# Designing a nanobody against a thyroglobulin type-1 domain-containing protein

The target is a thyroglobulin type-1 domain-containing protein from Euteleostomi.

Target sequence: MCPSVTRRAGTGPCSRPRTMCERWQQSLLEHYGGSPRSDQYVPQCDVEGNFTPLQCHGDSGYCWCVDESGREIQGTRSEPGSTPPCKS

Starting nanobody, numbered sequentially along the chain: QVQLVESGGGLVRTGGSLRLSCAASGSDFFNAYFKWYRQAPGLQREWIATIILYNLPEYASSVEGRFTGSRENEETVYLYLNNLEPEDTAVYYCEVYVVEEGETYWGQGTQVTVSS

Predicted starting complex, target first:
């Protein structure tokens, strides 16, 4: 029986199931052969496996806010060099 | 159950244009990966385009500059075929990878025929 304290994604006997953010992230990394270009989007997940409120398009600098399901919140897309105020 | 339906194929003259559609149903396609393939008689199926949310479409070199993929909404993607040549004659297939399920699905295909 695994301890009820901190669980994280992984392959060990005490790991938690991967979240949608982590499954999406992993599937894209596999699609790109583990080496996405700086202009390619890969979902950003926090240590608990949730979408971070702010998502950015690689290193291009375009960013937007997302809801808990990873869907863009309308009106939040920023230009390169700025970030929208995302609520947590 | 997941279903994909391609449409928009037909007969067109060299230099012409068509818009193909792929309509998906039966799952959550928010972040699904849509791909277009084609198969000409006697040849192996050829990948031609990939459409992934928040990314620019990717294309095979044989069609880049002439074909444009776009996503209308979560369930529908288009493939715009421009400057068509007889060598583009093929059955065009839509494929979707459903991230939530980890499964891939195919449509029945739509015939594109380009006459000289």
């Amino acid at each position: 029986m695994c301890p009820s304290v901190t669980r994280r994604a992984g392959t060990g006997p005490c790991s938690r199931p991967r979240t949608m953010c982590e499954r999406w992230q992993q599937s894209l990394l596999e699609h790109y052969g583990g080496s996405p270009r700086s202009d390619q989007y890969v979902p950003q997940c926090d240590v608990e496996g949730n979408f971070t409120p702010l998502q950015c398009h690689g290193d291009s600098g375009y960013c937007w806010c997302v809801d808990e399901s990873g869907r863009e919140i309308q009106g939040t897309r920023s230009e390169p060099g700025s970030t929208p105020p995302c609520k947590s | 159950q997941v279903q994909l339906v391609e449409s928009g194929g037909g007969l067109v003259r060299t230099g012409g244009s068509l818009r193909l559609s792929c309509a998906a149903s039966g799952s959550d396609f928010f972040n699904a990966y849509f791909k277009w393939y084609r198969q000409a008689p006697g040849l192996q199926r050829e990948w031609i385009a990939t459409i992934i949310l928040y990314n620019l479409p990717e294309y095979a070199s044989s069609v880049e500059g002439r074909f444009t993929g776009s996503r209308e909404n979560e369930e529908t993607v288009y493939l715009y075929l421009n400057n068509l040549e007889p060598e583009d004659t093929a059955v065009y297939y839509c494929e979707v990878y459903v991230v939530e399920e980890g499964e891939t699905y195919w449509g029945q295909g739509t015939q594109v025929t380009v006459s000289s």

All structures and binding outcomes here are computed, not measured.

## CDR2 and its surroundings

Trial 1. What is the predicted verdict on the binder mutations Asn55 to Asp, in CDR2, and Thr104 to Ser, in CDR3: tighter, looser or the same binding?

Result: Tighter in the prediction, and this becomes the running best. Like the asparagine, Asp55 hydrogen-bonds to target Tyr32 and the Tyr41 backbone, but it also bonds to His57 and lies against Gln40. A short carboxylate plausibly suits these hydrogen-bond donors. Nearby, binder Glu58 gains a salt bridge to target Arg37, while binder Val99 loses contact with target Arg23 and Trp24. Position 104 makes no lasting contact either way, so Asp55 is the likelier contributor, though it is not tested alone.

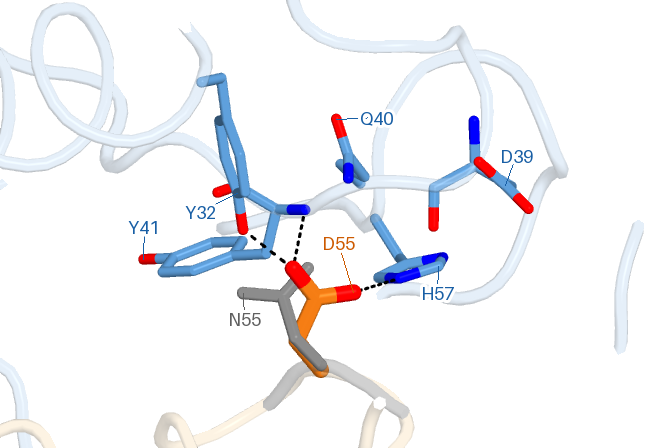
Binder Asn55 to Asp, with the old side chain gray, the new one orange, and target Tyr32, Gln40, Tyr41 and His57 blue. Dashes in these pictures mark polar contacts in a single prediction; the description keeps to bonds found in a majority of the models.

Trial 2. Is the binder predicted to lose affinity with Tyr33 to Leu, in CDR1, and Thr50 to Gln, in CDR2?

Result: No, predicted affinity is about preserved, and the running best stays. Leu33 still touches target Leu28 and His31 but gives up the tyrosine's hydrogen bonds to Ser27 and the Leu28 backbone. Gln50 hydrogen-bonds to target His31, which the threonine only grazes. Binder Lys35 also engages that histidine, while binder Glu100 loses its salt bridge to target Arg23. Gains and losses appear to cancel.

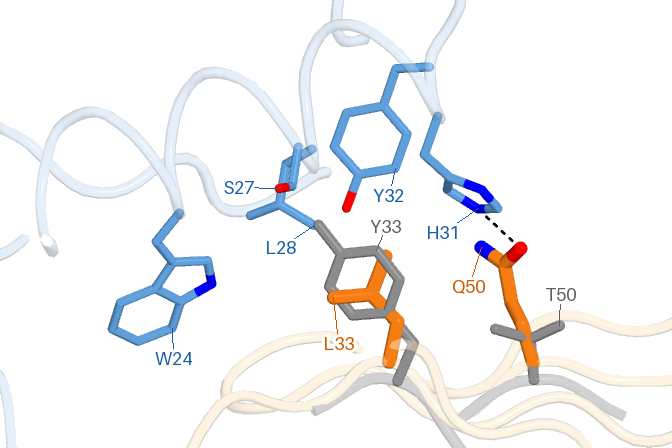
Binder Tyr33 to Leu and Thr50 to Gln, beside target Ser27, Leu28 and His31.

## The aromatic residues around target Trp24

Trial 3. Any predicted binding benefit from Phe30 to Val, in CDR1, with Tyr54 to Trp, in CDR2?

Result: None. The pair is a large predicted liability. In the running best, binder Phe30 rests against target Met20, Trp24, Gly70 and Arg71. Binder Tyr54 meets target Trp24, Tyr41, Trp64 and Glu72, and hydrogen-bonds to the Gly70 and Glu72 backbone. In the variant the binder shifts, leaving Val30 with only Arg71 and Trp54 with only Trp64. Valine may be too short to span its site, and tryptophan the wrong shape for the tyrosine's.

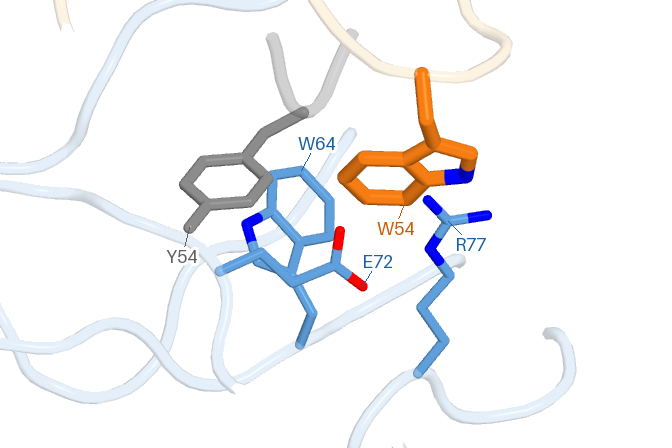
Binder Tyr54 to Trp near target Trp64, Glu72 and Arg77, with the old binder laid onto the new pose.

Trial 4. Do Phe30 to Tyr and Tyr54 to Phe reduce the binder's predicted hold on the target?

Result: Yes, the predicted hold is greatly reduced, and the binder has no reliable placement. Both rings remain, with a hydroxyl added to one and removed from the other. Phe54 lacks the group that can bond to the target backbone at Gly70 and Glu72, while Tyr30 may crowd the spot beside target Met20 and Trp24. Either could be responsible.

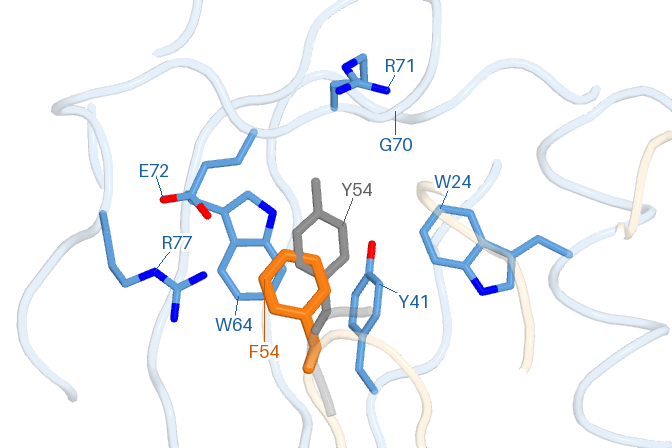
Binder Tyr54 to Phe among target Trp24, Tyr41, Trp64, Gly70 and Glu72.

Trial 5. What do Ile52 to Tyr and Tyr54 to Asp, both in CDR2, do to predicted affinity?

Result: They lower it sharply in the prediction, with no dependable binding arrangement. Binder Ile52 normally sits against target Leu28 and His31, where a tyrosine may be too bulky. Asp54 would replace a ring among the target's aromatic residues with a small charged group, close to the like charge of target Glu72.

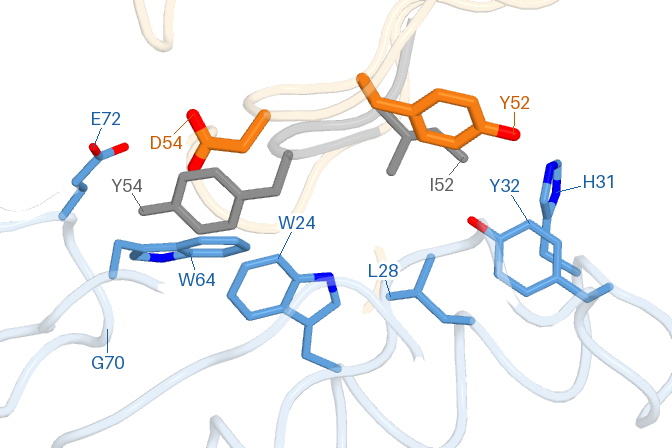
Binder Tyr54 to Asp and Ile52 to Tyr near target Leu28, His31, Trp64 and Glu72, with the variant laid onto the earlier pose.

## CDR1 and the site around target Tyr41

Trial 6. What is the predicted verdict on Lys35 to Thr, in CDR1, with Asp55 to Gln?

Result: Looser in the prediction. The binder docks differently, with Gln55 against target Arg23 and bonded to its backbone, away from the aspartate's partners Tyr32, Gln40, Tyr41 and His57. Binder position 35 trades a faint contact with target His31 for a faint one with Arg71. The longer, neutral glutamine may be unable to reproduce the aspartate's hydrogen bonds.

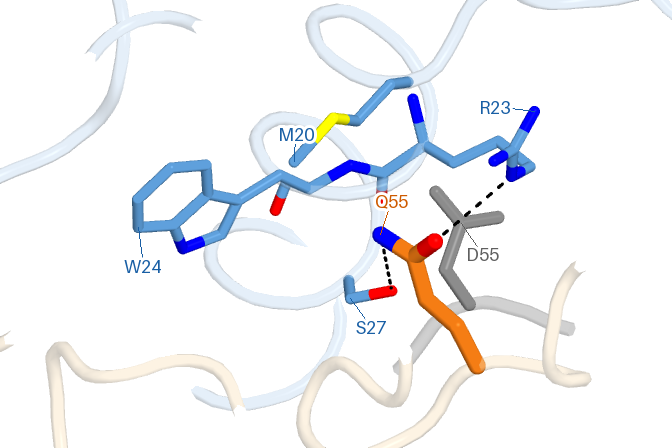
Binder Asp55 to Gln near target Met20, Arg23, Trp24 and Ser27, with the old binder laid onto the new pose.

Trial 7. Does the binder lose predicted affinity with Phe30 to Asp and Glu100 to Gln, the latter in CDR3?

Result: Yes, much of the predicted affinity is lost. The binder adopts another orientation, in which Asp30 only brushes target Leu28, Tyr32 and Gln40, and Gln100 only brushes Arg77. The variant lacks both the ring that covers target Met20 and Trp24 and the charge that pairs with target Arg23, and either loss could matter.

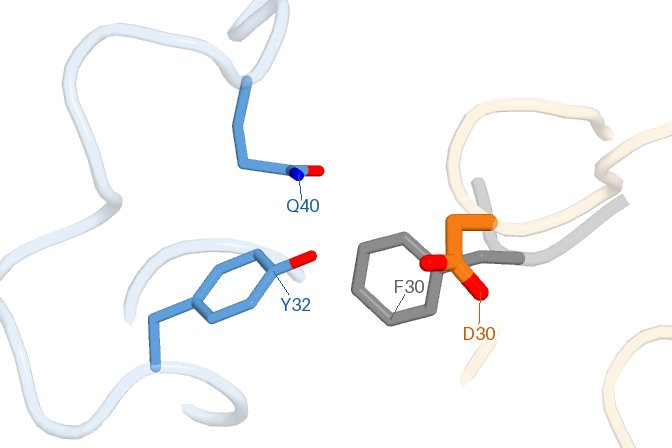
Binder Phe30 to Asp near target Tyr32 and Gln40, with the old binder laid onto the new pose.

Trial 8. Is any binding benefit expected from Phe30 to Gln with Asp55 to Leu?

Result: None. They are a severe predicted liability, and no trustworthy complex emerges. Gln30 offers a polar amide to the largely nonpolar patch at target Met20 and Trp24. The Leu55 side chain cannot hydrogen-bond to target Tyr32, Tyr41 or His57. Each site seems to receive the chemistry better suited to the other.

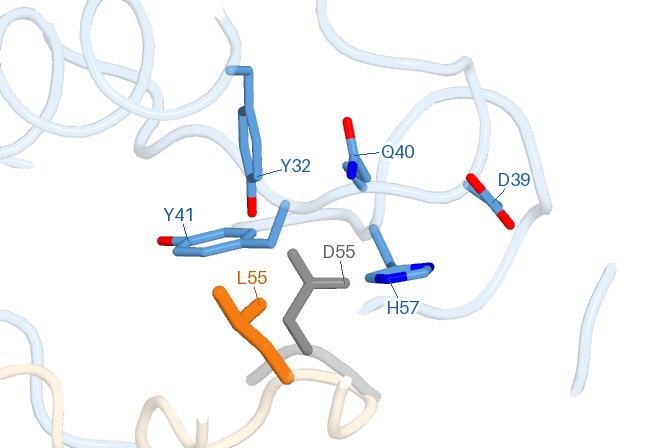
Binder Asp55 to Leu beside target Tyr32, Gln40, Tyr41 and His57, with the variant laid onto the earlier pose.

Trial 9. Do Phe30 to Tyr and Lys35 to Tyr weaken the modelled hold?

Result: Yes, the modelled hold is far weaker. The binder settles elsewhere, with Tyr30 hydrogen-bonding to target Ser27 and lying along Leu28, His31 and Tyr32, while Tyr35 just reaches Arg71. These contacts come at the cost of the phenylalanine's original site. Tyr30 now appears in a poor variant even with binder Tyr54 intact, which suggests the hydroxyl is unwelcome, although Tyr35 could also be at fault.

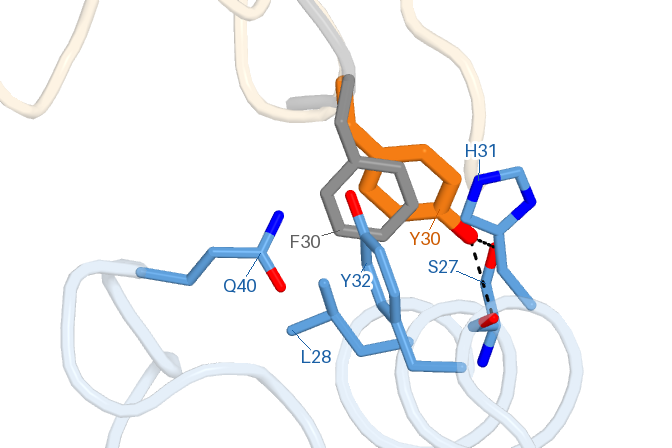
Binder Phe30 to Tyr near target Ser27, Leu28, His31 and Tyr32, with the old binder laid onto the new pose.

Trial 10. What do Asn31 to Leu, in CDR1, and Asp55 to Tyr do to computed affinity?

Result: They lower the computed affinity greatly, leaving the binder's position uncertain. Binder Asn31 lies against target Trp24, where a branched leucine may not fit. Tyr55 would put a large neutral ring where the aspartate makes close polar contacts with target Tyr41 and His57.

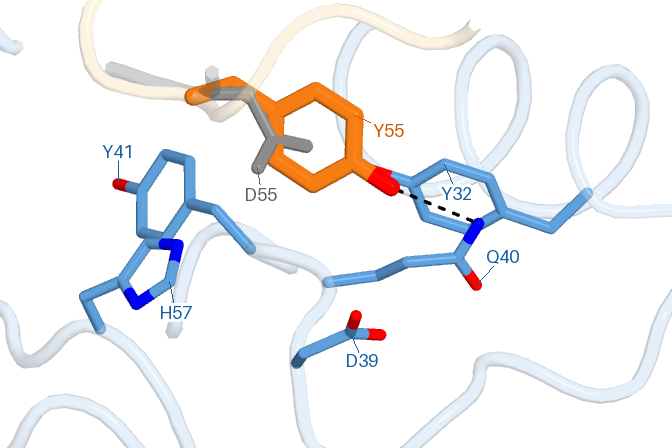
Binder Asp55 to Tyr beside target Tyr32, Gln40, Tyr41 and His57.

Trial 11. Is binding predicted to be tighter, looser or the same with Tyr54 to Val and Glu100 to Tyr?

Result: Much looser in the prediction, with no convincing docking. Val54 probably cannot fill the space among target Trp24, Tyr41 and Trp64, and it has no hydroxyl. Tyr100 cannot form the glutamate's salt bridge with target Arg23.

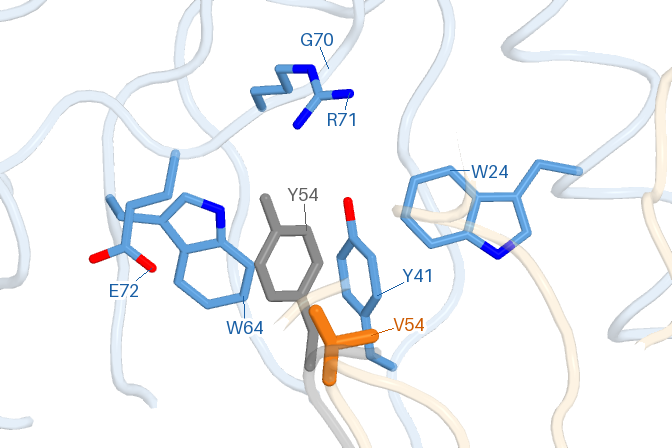
Binder Tyr54 to Val among target Trp24, Tyr41, Trp64 and Glu72.

## Along the target helix

Trial 12. Does the variant with Tyr33 to Leu and Thr50 to Leu lose predicted affinity?

Result: No, it gains predicted affinity and becomes the running best. Leu33 sits against target Ser27 and Leu28 without the tyrosine's hydrogen bonds. Leu50 reaches well beyond the threonine to lie against target His31 and Tyr32. Binder Trp47 and Lys35 also engage target His31, although binder Asp55 loses its bond to target Tyr32. This variant differs from trial 2 only at position 50, so leucine is favored over glutamine there, probably because it covers the target's rings with a nonpolar surface.

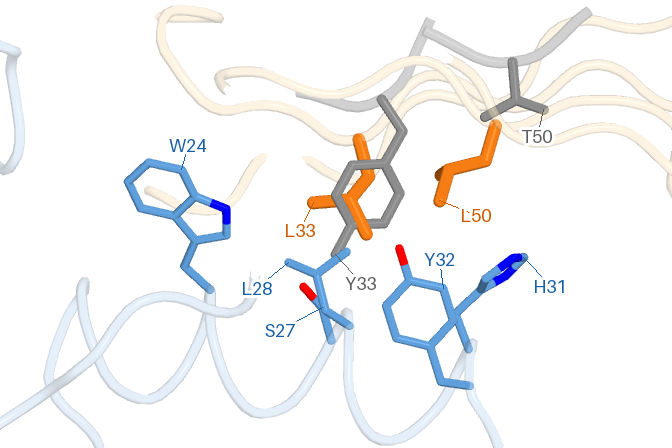
Binder Tyr33 to Leu and Thr50 to Leu, against target Ser27, Leu28, His31 and Tyr32.

Trial 13. Any predicted benefit from Asn31 to Gly with Leu56 to Pro, in CDR2?

Result: Yes, a predicted benefit, and both mutations join the running best. Gly31 has less contact with target Trp24 than the asparagine, and binder position 56 makes no lasting contact before or after. The neighbors change, however: binder Phe30 regains target Met20, the Tyr54 backbone bonds to target His57, and Asp55 meets target Gln40. Binder Lys35 lets go of target His31, and Leu50 of target Tyr32. Glycine may make room and proline may steady the loop, but their effects cannot be separated.

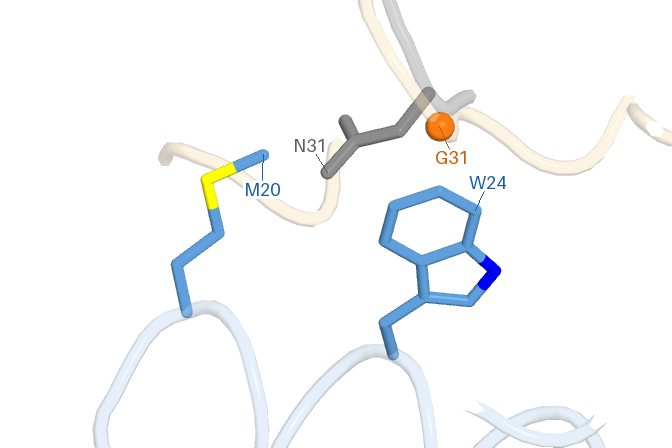
Binder Asn31 to Gly near target Met20 and Trp24.

Trial 14. Do Glu58 to Leu, in CDR2, and Tyr97 to Trp, in CDR3, reduce the expected hold?

Result: Yes, the expected hold is reduced. Leu58 touches target Tyr32 but forfeits the glutamate's hydrogen bonds to His31 and Gln40. Trp97 keeps the contact with target Ser27 and adds Arg23, and binder Asp55 regains its bond to target Tyr32. The added contacts may not repay the polar ones lost at position 58.

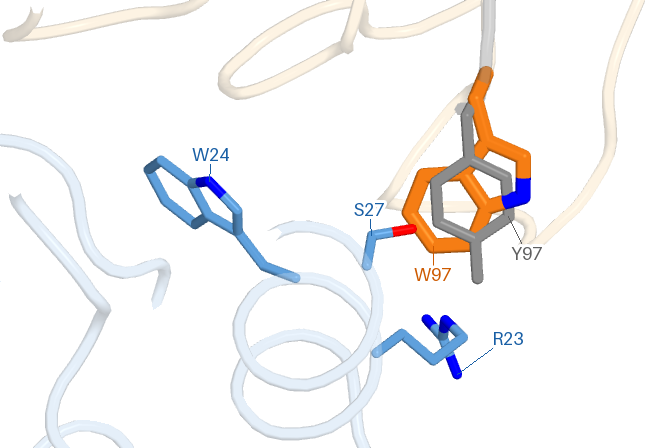
Binder Tyr97 to Trp beside target Arg23, Trp24 and Ser27.

## Across the CDR loops

Trial 15. What do Gly31 to Thr and Asp55 to Arg do to predicted affinity?

Result: They lower it steeply in the prediction, and the binder finds no secure placement. Thr31 restores bulk beside target Trp24 and limits backbone freedom. Arg55 reverses the charge and is probably too long for the aspartate's site by target Gln40, Tyr41 and His57.

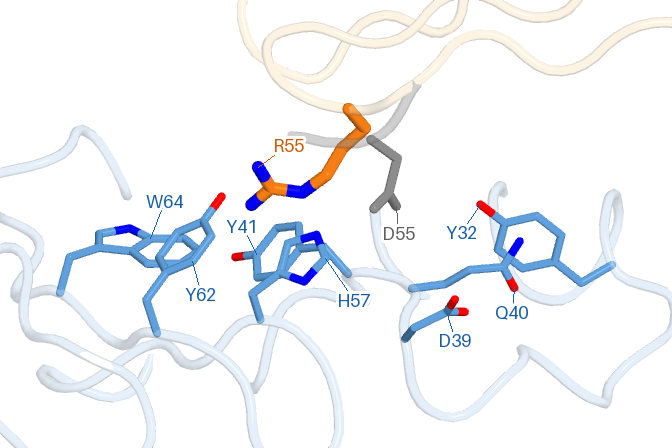
Binder Asp55 to Arg near target Gln40, Tyr41, His57 and Trp64, with the variant laid onto the earlier pose.

Trial 16. What is the predicted verdict on Tyr97 to Gln with Glu100 to Tyr?

Result: Far looser in the prediction. Gln97 replaces ring contact with a hydrogen bond to target Ser27. Tyr100 keeps the bond from its backbone to target Arg23, and binder Val99 gains contact with that arginine. The contacts do not explain so large a drop, though losing a negative charge near the arginine may contribute.

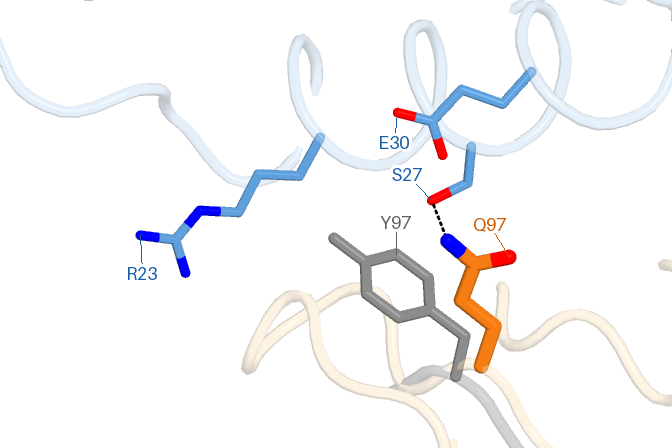
Binder Tyr97 to Gln near target Arg23, Ser27 and Glu30.

## The whole interface

The best design comes from trial 13 and carries Asn31 to Gly, Tyr33 to Leu, Thr50 to Leu, Asn55 to Asp, Leu56 to Pro and Thr104 to Ser. It is predicted to bind far better than the start, with a confidently modelled interface.

Final sequence: QVQLVESGGGLVRTGGSLRLSCAASGSDFFGALFKWYRQAPGLQREWIALIILYDPPEYASSVEGRFTGSRENEETVYLYLNNLEPEDTAVYYCEVYVVEEGESYWGQGTQVTVSS

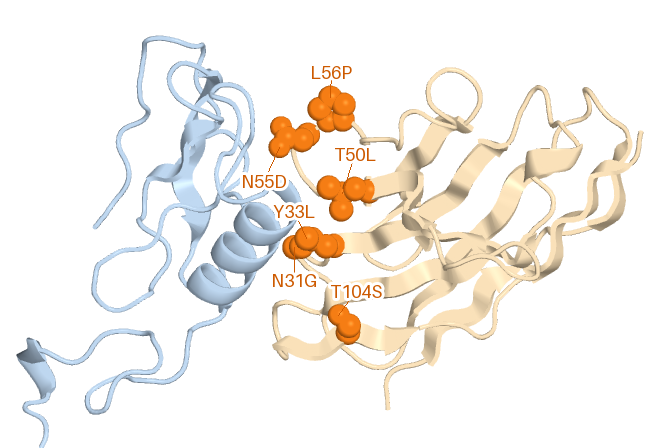
The final complex, with the target pale blue, the binder pale orange and the side chains that differ from the start as orange spheres.

What does this target want from a binder?

The predictions favor keeping binder Phe30 against target Met20, Trp24, Gly70 and Arg71, and binder Tyr54 against target Tyr41 and Trp64. Every variant replacing either fares far worse, even with another aromatic, though each carries a second mutation. At binder position 55 they favor a short hydrogen-bonding side chain, aspartate in the best design, facing target Tyr41 and His57. Variants with longer, bulkier or nonpolar residues there all do worse.

Along the target helix, the predictions favor nonpolar contact from binder Leu33 and Ile52 against target Leu28, and from Leu50 against target His31. They also favor binder Gly31 together with Pro56.

Around this core, the favored design keeps binder Asp28 and Glu74 in salt bridges with target Arg71, Glu58 bonded to target His31 and Gln40, Tyr97 on target Ser27, and Glu100 near target Arg23. The predictions argue against giving up the acids at 58 and 100, adding bulk at binder position 31, or gaining new contacts at the expense of the binder's original orientation.